Biochemist: The surface our minibinder covers is a patch of strands and loops, with hydrophobic side chains among charged ones, on a DUF4352 domain-containing protein from Acinetobacter rudis.

The target sequence is: MITVNSYAEKLEIISSWFDEGPSNDEGIPLYVFTINLTQVDHKLIGEYCYVSNYGKRDDCNNPIRGKKISTGLYQVDFNSSFGGKNGLAEIKFLDKKMYWIVHRFPRYGAYSIPKESTLVLD

The starting binder is: MIEVIDRGDAIVYRFTPDDNRDVVFVLYYFPESGKESLFIKRPGSKRFRPVPYSTAREIAARFFYLEDGRLRPIE

Co-folded model of the target and the binder:
Amino acid sequence: MITVNSYAEKLEIISSWFDEGPSNDEGIPLYVFTINLTQVDHKLIGEYCYVSNYGKRDDCNNPIRGKKISTGLYQVDFNSSFGGKNGLAEIKFLDKKMYWIVHRFPRYGAYSIPKESTLVLD
Amino acid sequence: MIEVIDRGDAIVYRFTPDDNRDVVFVLYYFPESGKESLFIKRPGSKRFRPVPYSTAREIAARFFYLEDGRLRPIE
């Protein structure tokens, strides 16, 4: 879902993205990775949630902040609710998909975040 | 009605609330850690999505109670 708001001379793009793993016999996905974003000017704010191992681990309510590097490409930083800090990732929008790749995993604490993922609009 | 499935490291409960029969819940209970994880499939959806932890706790309490480190269905 994409929502565009224009206020005070700025365009705001709100979107939700997800990726999920294969489902088991109960229909439960192996993992669900969700990223919710607001894009304004050359900045990006949002949050991620990563539920893995059929719910055995959940790393959620984690703010994402980033800036545009070039068209459709953003560098973002994030922390994990498990305590890990200063994670660094790249988000690329291309052909109605979002490509996520971690360049630096969070340090000084634990985390549960995929190295890379291809997400689609929710 | 609550269906129960033993998956070894998890006990899986499948149930539907009386006040919304088009919704299906699946609760995973992990005995080793005591963790509960709730998934919901809403009307018109073909996929289960995780429920945030605080909401999951409120929903599960309508159907289960904790006894001796295990979840027991409320009669």

Structural biologist: Every structure and binding outcome here is a prediction, with no measurement behind it. Initially, binder Val26, Tyr28, Phe39 and Phe48 gather around target Ile28, while salt bridges reach target Glu20, Glu26, Lys56, Asp58 and Asp122.

Biochemist: Say we change the binder's Ile5 to Ser, Arg14 to Gln, Tyr28 to Trp and Lys35 to Ile. Gain, loss, or no real difference?

Structural biologist: A large predicted loss, with no reliable placement. Originally, Tyr28 hydrogen-bonds to target Asn24 and Glu26, and Lys35 pairs with target Asp58. Removing that hydroxyl and charge may hurt, though four simultaneous changes obscure the cause.

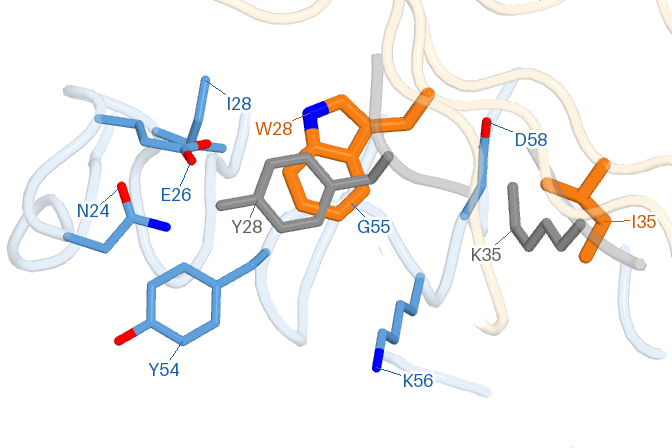
Tyr28 to Trp and Lys35 to Ile, with old side chains gray, new ones orange, and target residues, including Asn24 and Asp58, blue. Here and below, any dashes link polar atoms that lie close in one sampled model; the text follows the consensus of the predictions, so the two can differ.

Biochemist: Judge the variant with Phe30 to Val and Pro50 to Trp: does binding drop?

Structural biologist: Yes, predicted binding drops sharply, leaving the pose uncertain. Valine may fall short of target Gly55 and Lys56, which Phe30 covers, while tryptophan may crowd the proline's spot against target Val32 and Val51.

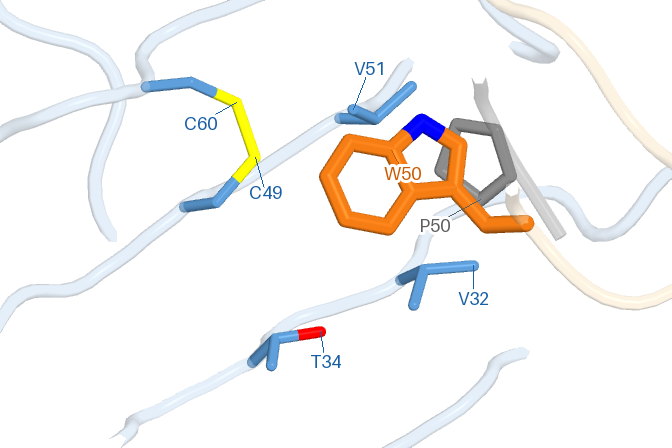
Pro50 to Trp near target Val32 and Val51.

Biochemist: Does Phe39 to Lys with Arg49 to Lys lose affinity?

Structural biologist: Yes, much of the predicted affinity goes, and no convincing complex forms. Phe39 lies against target Ile28, Val51, Tyr54 and Gly55, probably a poor home for a charge. Position 49 keeps the charge that paired with target Asp122.

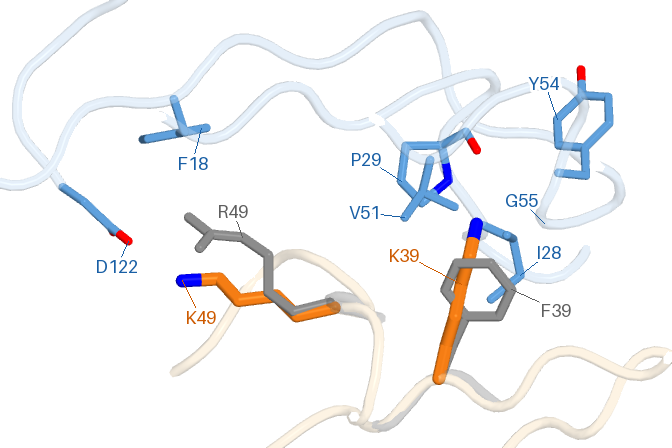
Phe39 to Lys and Arg49 to Lys, overlaid on the earlier pose, near target Val51 and Asp122.

Biochemist: Suppose we make Ile5 to Gln, Arg7 to Ser, Arg47 to Tyr and Phe48 to Leu. Gain, loss, or neither?

Structural biologist: A heavy computed loss, without a trustworthy pose. Arg7 and Arg47 bridged to target Glu26 and Glu20, respectively, and Phe48 covered target Gly27 and Ile28, so both charge pairing and packing may suffer.

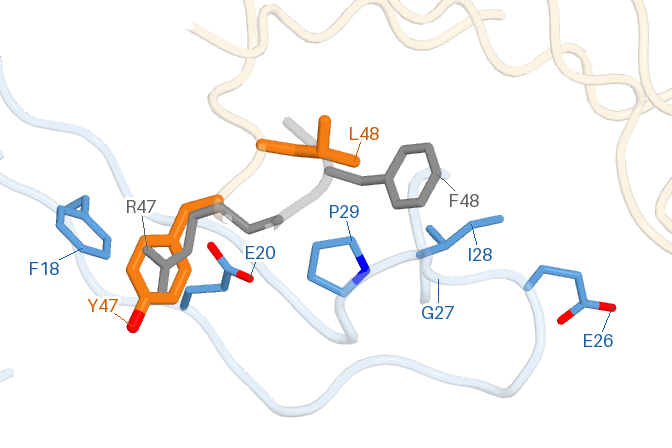
Phe48 to Leu and Arg47 to Tyr near target Ile28 and Glu20.

Biochemist: Take Phe39 to Trp alone: does binding fall?

Structural biologist: No, predicted binding climbs, making this the current lead. From the fourth strand, the larger ring keeps target Ile28, Val51 and Tyr54, adds Pro29 and Val32, and hydrogen-bonds to Tyr54's backbone. Fuller packing apparently outweighs losing Ser37's hydrogen bond to target Gly55 and Arg49's contact with target Phe18.

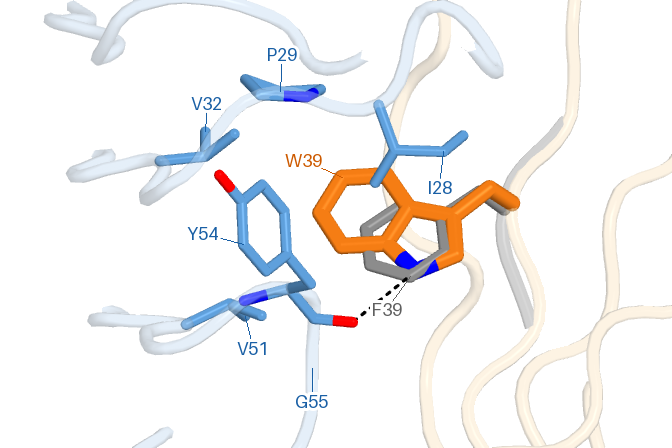
Phe39 to Trp among target Pro29, Val32, Val51 and Tyr54.

Biochemist: On that lead, does Arg7 to Leu with Arg47 to Tyr cost affinity?

Structural biologist: Yes, a great deal in the prediction. Leu7 gives up the salt bridge to target Glu26, and Tyr47 only grazes target Glu20, where arginine rested against both Glu20 and Phe18. These acidic spots seem to prefer positive partners.

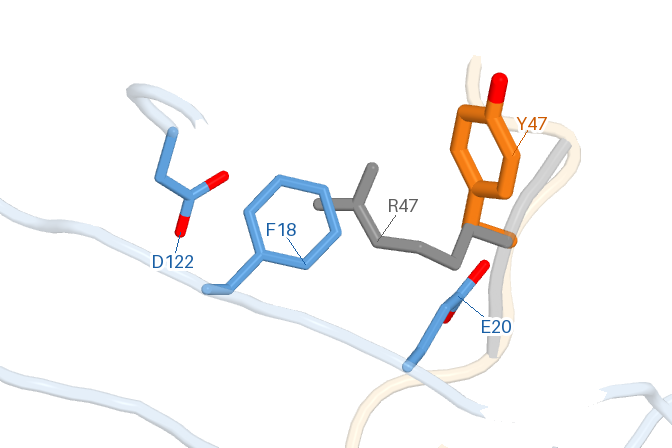
Arg47 to Tyr near target Phe18, Glu20 and Asp122.

Biochemist: Say we introduce Ile5 to Lys and Arg49 to Lys. Gain, loss, or little difference?

Structural biologist: A predicted gain, and both join the current lead. On the first strand, Ile5 hardly reached target Glu26, whereas Lys5 bridges to both Asp25 and Glu26. Lys49 retains the bridge to target Asp122, so Lys5 is the likelier contributor, though it isn't tested alone.

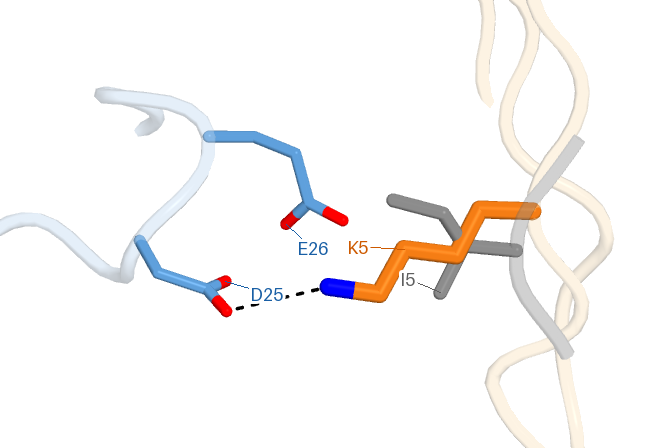
Ile5 to Lys beside target Asp25 and Glu26.

Biochemist: Judge Arg47 to Leu: does binding drop?

Structural biologist: Yes, modelled binding drops. This loop arginine lies against target Phe18 and pairs with Glu20 and Asp122, while leucine merely brushes Glu20. Reach and charge both appear useful here.

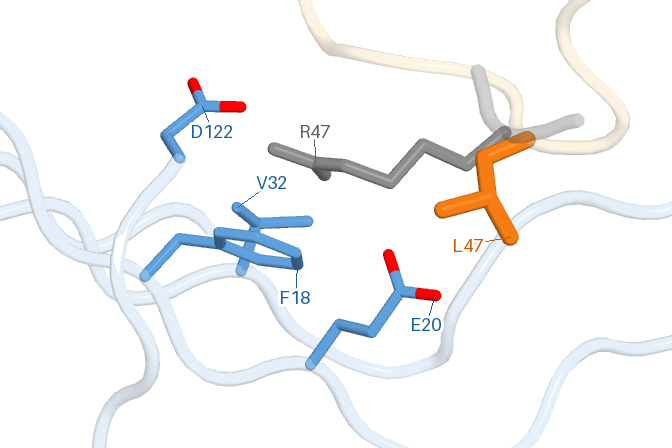
Arg47 to Leu near target Phe18, Glu20 and Asp122.

Biochemist: Does the variant with Arg7 to Lys, Gly8 to Pro, Tyr53 to Gln and Glu58 to Arg lose affinity?

Structural biologist: No, it gains predicted affinity and becomes the current lead. The contacts don't explain why: Lys7 keeps arginine's bridges to target Asp25 and Glu26, Gln53 skims target Asp58, and Pro8 and Arg58 make no lasting contact. Proline might stiffen its loop.

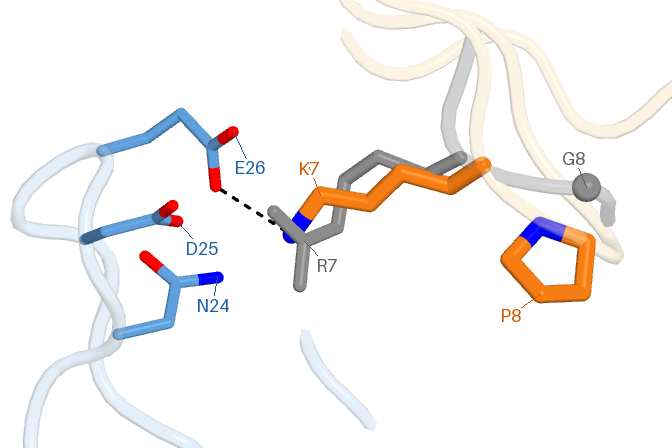
Arg7 to Lys and Gly8 to Pro near target Asp25 and Glu26.

Biochemist: Suppose we make Tyr28 to Arg, Phe30 to Leu, Lys35 to Gln and Lys49 to Arg. Gain, loss, or neither?

Structural biologist: A large predicted loss. Arg28 pairs with target Glu26 but sacrifices tyrosine's hydrogen bonds and its packing against target Tyr54. Leu30 loses target Gly55, Gln35 loses the bridge to target Asp58, and Lys5's bridges disappear too. One new charge pair apparently cannot compensate.

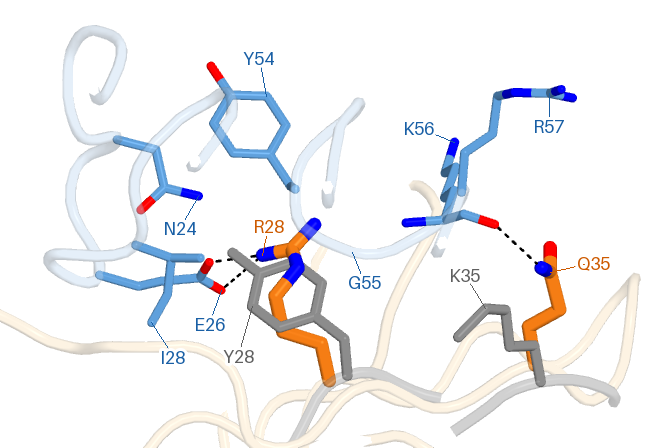
Tyr28 to Arg and Lys35 to Gln near target Glu26 and Lys56.

Biochemist: Consider Thr16 to Ile with Asp19 to Glu: does binding fall?

Structural biologist: No, it holds steady in the prediction, so the lead stays. Neither loop position engages the target, and hydrogen bonds gained elsewhere, to the backbone of target Tyr54 and Lys56, bring no evident benefit.

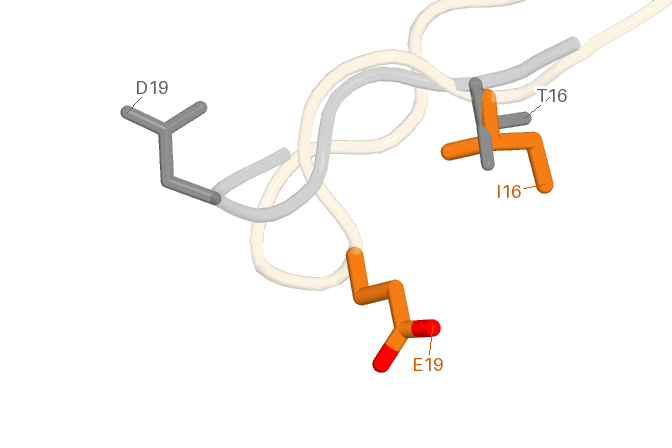
Thr16 to Ile and Asp19 to Glu, with no target residue nearby.

Biochemist: Does Ser33 to Glu with Arg57 to Glu lose affinity?

Structural biologist: No, computed affinity is preserved. Glu33 reaches from a loop to touch target Lys56 without forming a salt bridge, while helix position 57 stays out of contact.

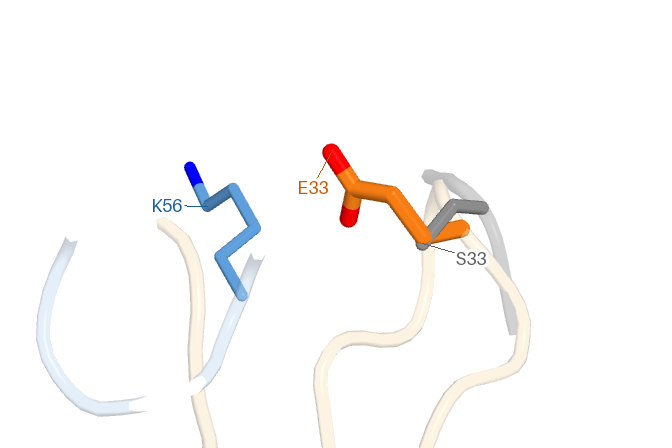
Ser33 to Glu beside target Lys56.

Biochemist: Say we engineer Lys5 to His, Tyr28 to Met, Trp39 to Val and Lys49 to Arg. Gain, loss, or neither?

Structural biologist: A steep predicted loss, with no dependable pose. Histidine is mostly uncharged, methionine lacks tyrosine's hydroxyl, and valine is much smaller than tryptophan, so the hold on the target's acidic loop and hydrophobic patch may weaken together.

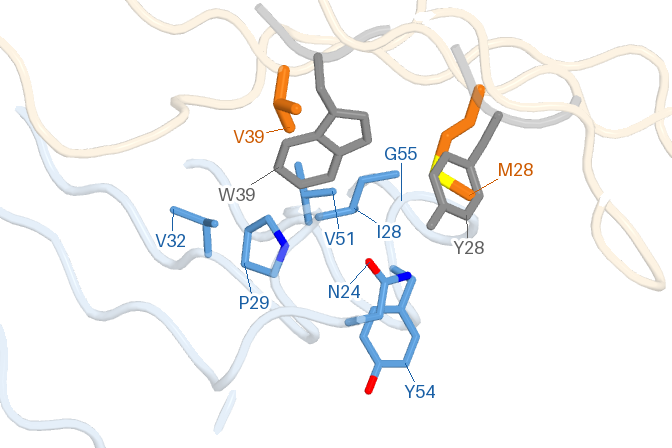
Trp39 to Val and Tyr28 to Met near target Asn24, Ile28 and Val51.

Biochemist: Judge Ser33 to Glu with Glu75 to Asn: does binding drop?

Structural biologist: No, modelled binding stays level. Glu33 again meets target Lys56, and the binder's last residue has no stable partner on the target in either form.

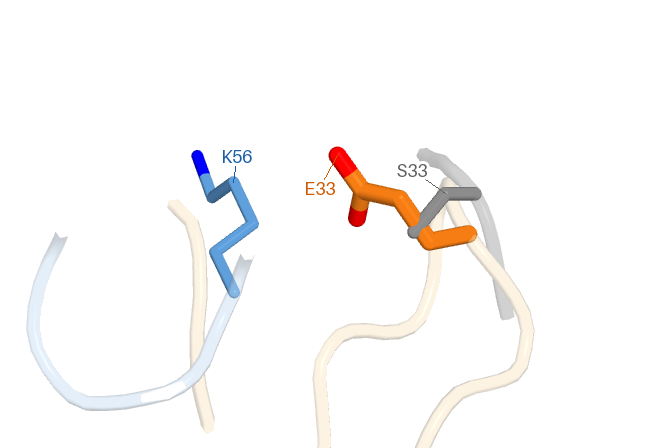
Ser33 to Glu near target Lys56.

Biochemist: Does Ser33 to Glu alone cost affinity?

Structural biologist: No, expected affinity is about the same. Alongside the contact with target Lys56, Trp39 gains a hydrogen bond to the target backbone and Lys35 loses one, possibly an even trade.

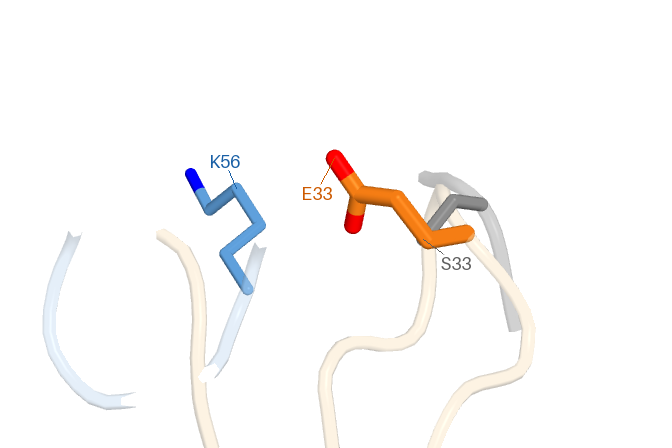
Ser33 to Glu, shown with target Lys56.

Biochemist: Suppose we change Phe63 to His. Gain, loss, or no real difference?

Structural biologist: No real difference is predicted. Neither ring at this helix position makes steady contact with the target.

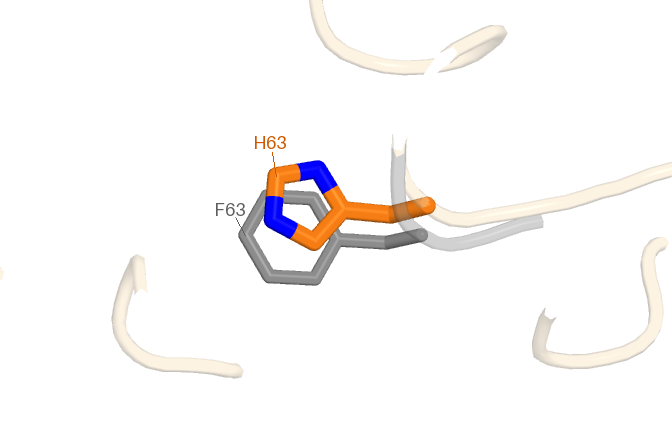
Phe63 to His, with no target residue close enough to draw.

Biochemist: Take Ser33 to Glu and Phe63 to His together: does binding fall?

Structural biologist: No, predicted binding holds. Glu33 touches target Lys56, Lys35's hydrogen bond shifts from the backbone of target Gly55 to that of Lys56, and Trp39 gains one to target Tyr54. His63 remains uninvolved.

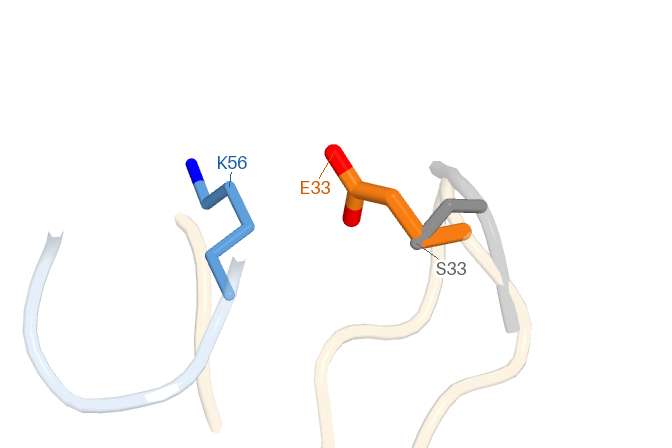
Ser33 to Glu next to target Lys56.

Biochemist: Does Val24 to Ile lose affinity?

Structural biologist: No, computed affinity is maintained. Although it shares the third strand with Tyr28, position 24 engages the target with neither side chain.

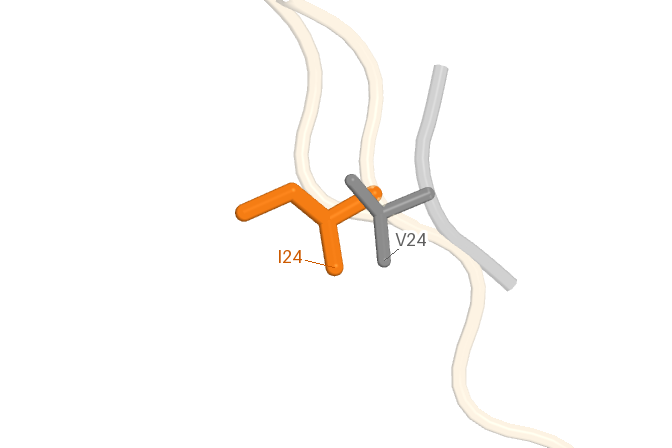
Val24 to Ile, with no target residue nearby.

Biochemist: Say we make Phe30 to Leu, Phe48 to Asn, Lys49 to Gln and Gln53 to Lys. Gain, loss, or neither?

Structural biologist: A large predicted loss, and the placement becomes uncertain. The variant removes the rings covering target Gly55, Lys56, Gly27 and Ile28, plus the charge facing target Asp122. Any of these could matter.

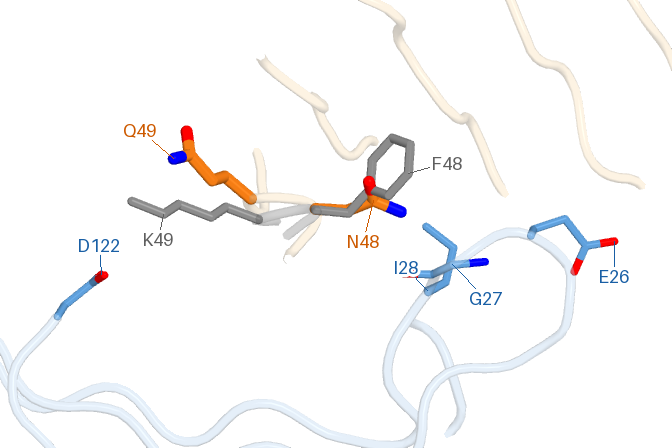
Phe48 to Asn and Lys49 to Gln, overlaid on the earlier pose, near target Ile28 and Asp122.

Biochemist: Which design comes out best overall?

Structural biologist: The current lead, carrying Ile5 to Lys, Arg7 to Lys, Gly8 to Pro, Phe39 to Trp, Arg49 to Lys, Tyr53 to Gln and Glu58 to Arg. It is predicted to bind far better than the start, with a confidently modelled interface.

Its sequence is: MIEVKDKPDAIVYRFTPDDNRDVVFVLYYFPESGKESLWIKRPGSKRFKPVPQSTARRIAARFFYLEDGRLRPIE

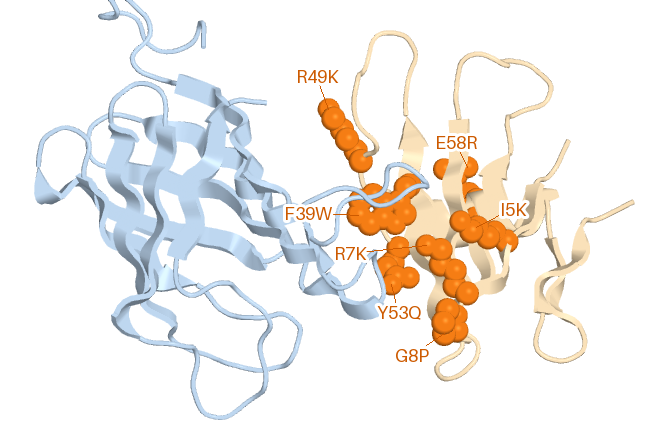
The final complex, with the target pale blue, the binder pale orange and the changed side chains as orange spheres.

Biochemist: So what does this target want from a binder?

Structural biologist: The predictions favor an aromatic center with a largely positive rim. Trp39, the only change shown to help by itself, covers target Ile28, Pro29, Val32, Val51 and Tyr54. Tyr28 adds hydrogen bonds to target Asn24 and Glu26, while Phe30 and Phe48 lie over glycine-containing target loops. Around them, Lys5 and Lys7 meet target Asp25 and Glu26, Lys35 meets target Asp58, Arg47 meets target Glu20 and Asp122, and Lys49 also pairs with that aspartate.

The predictions argue against shrinking those aromatics, making them charged or polar, or neutralizing the rim, although among the losses only Arg47 to Leu is isolated. Changes outside the interface mostly make little difference.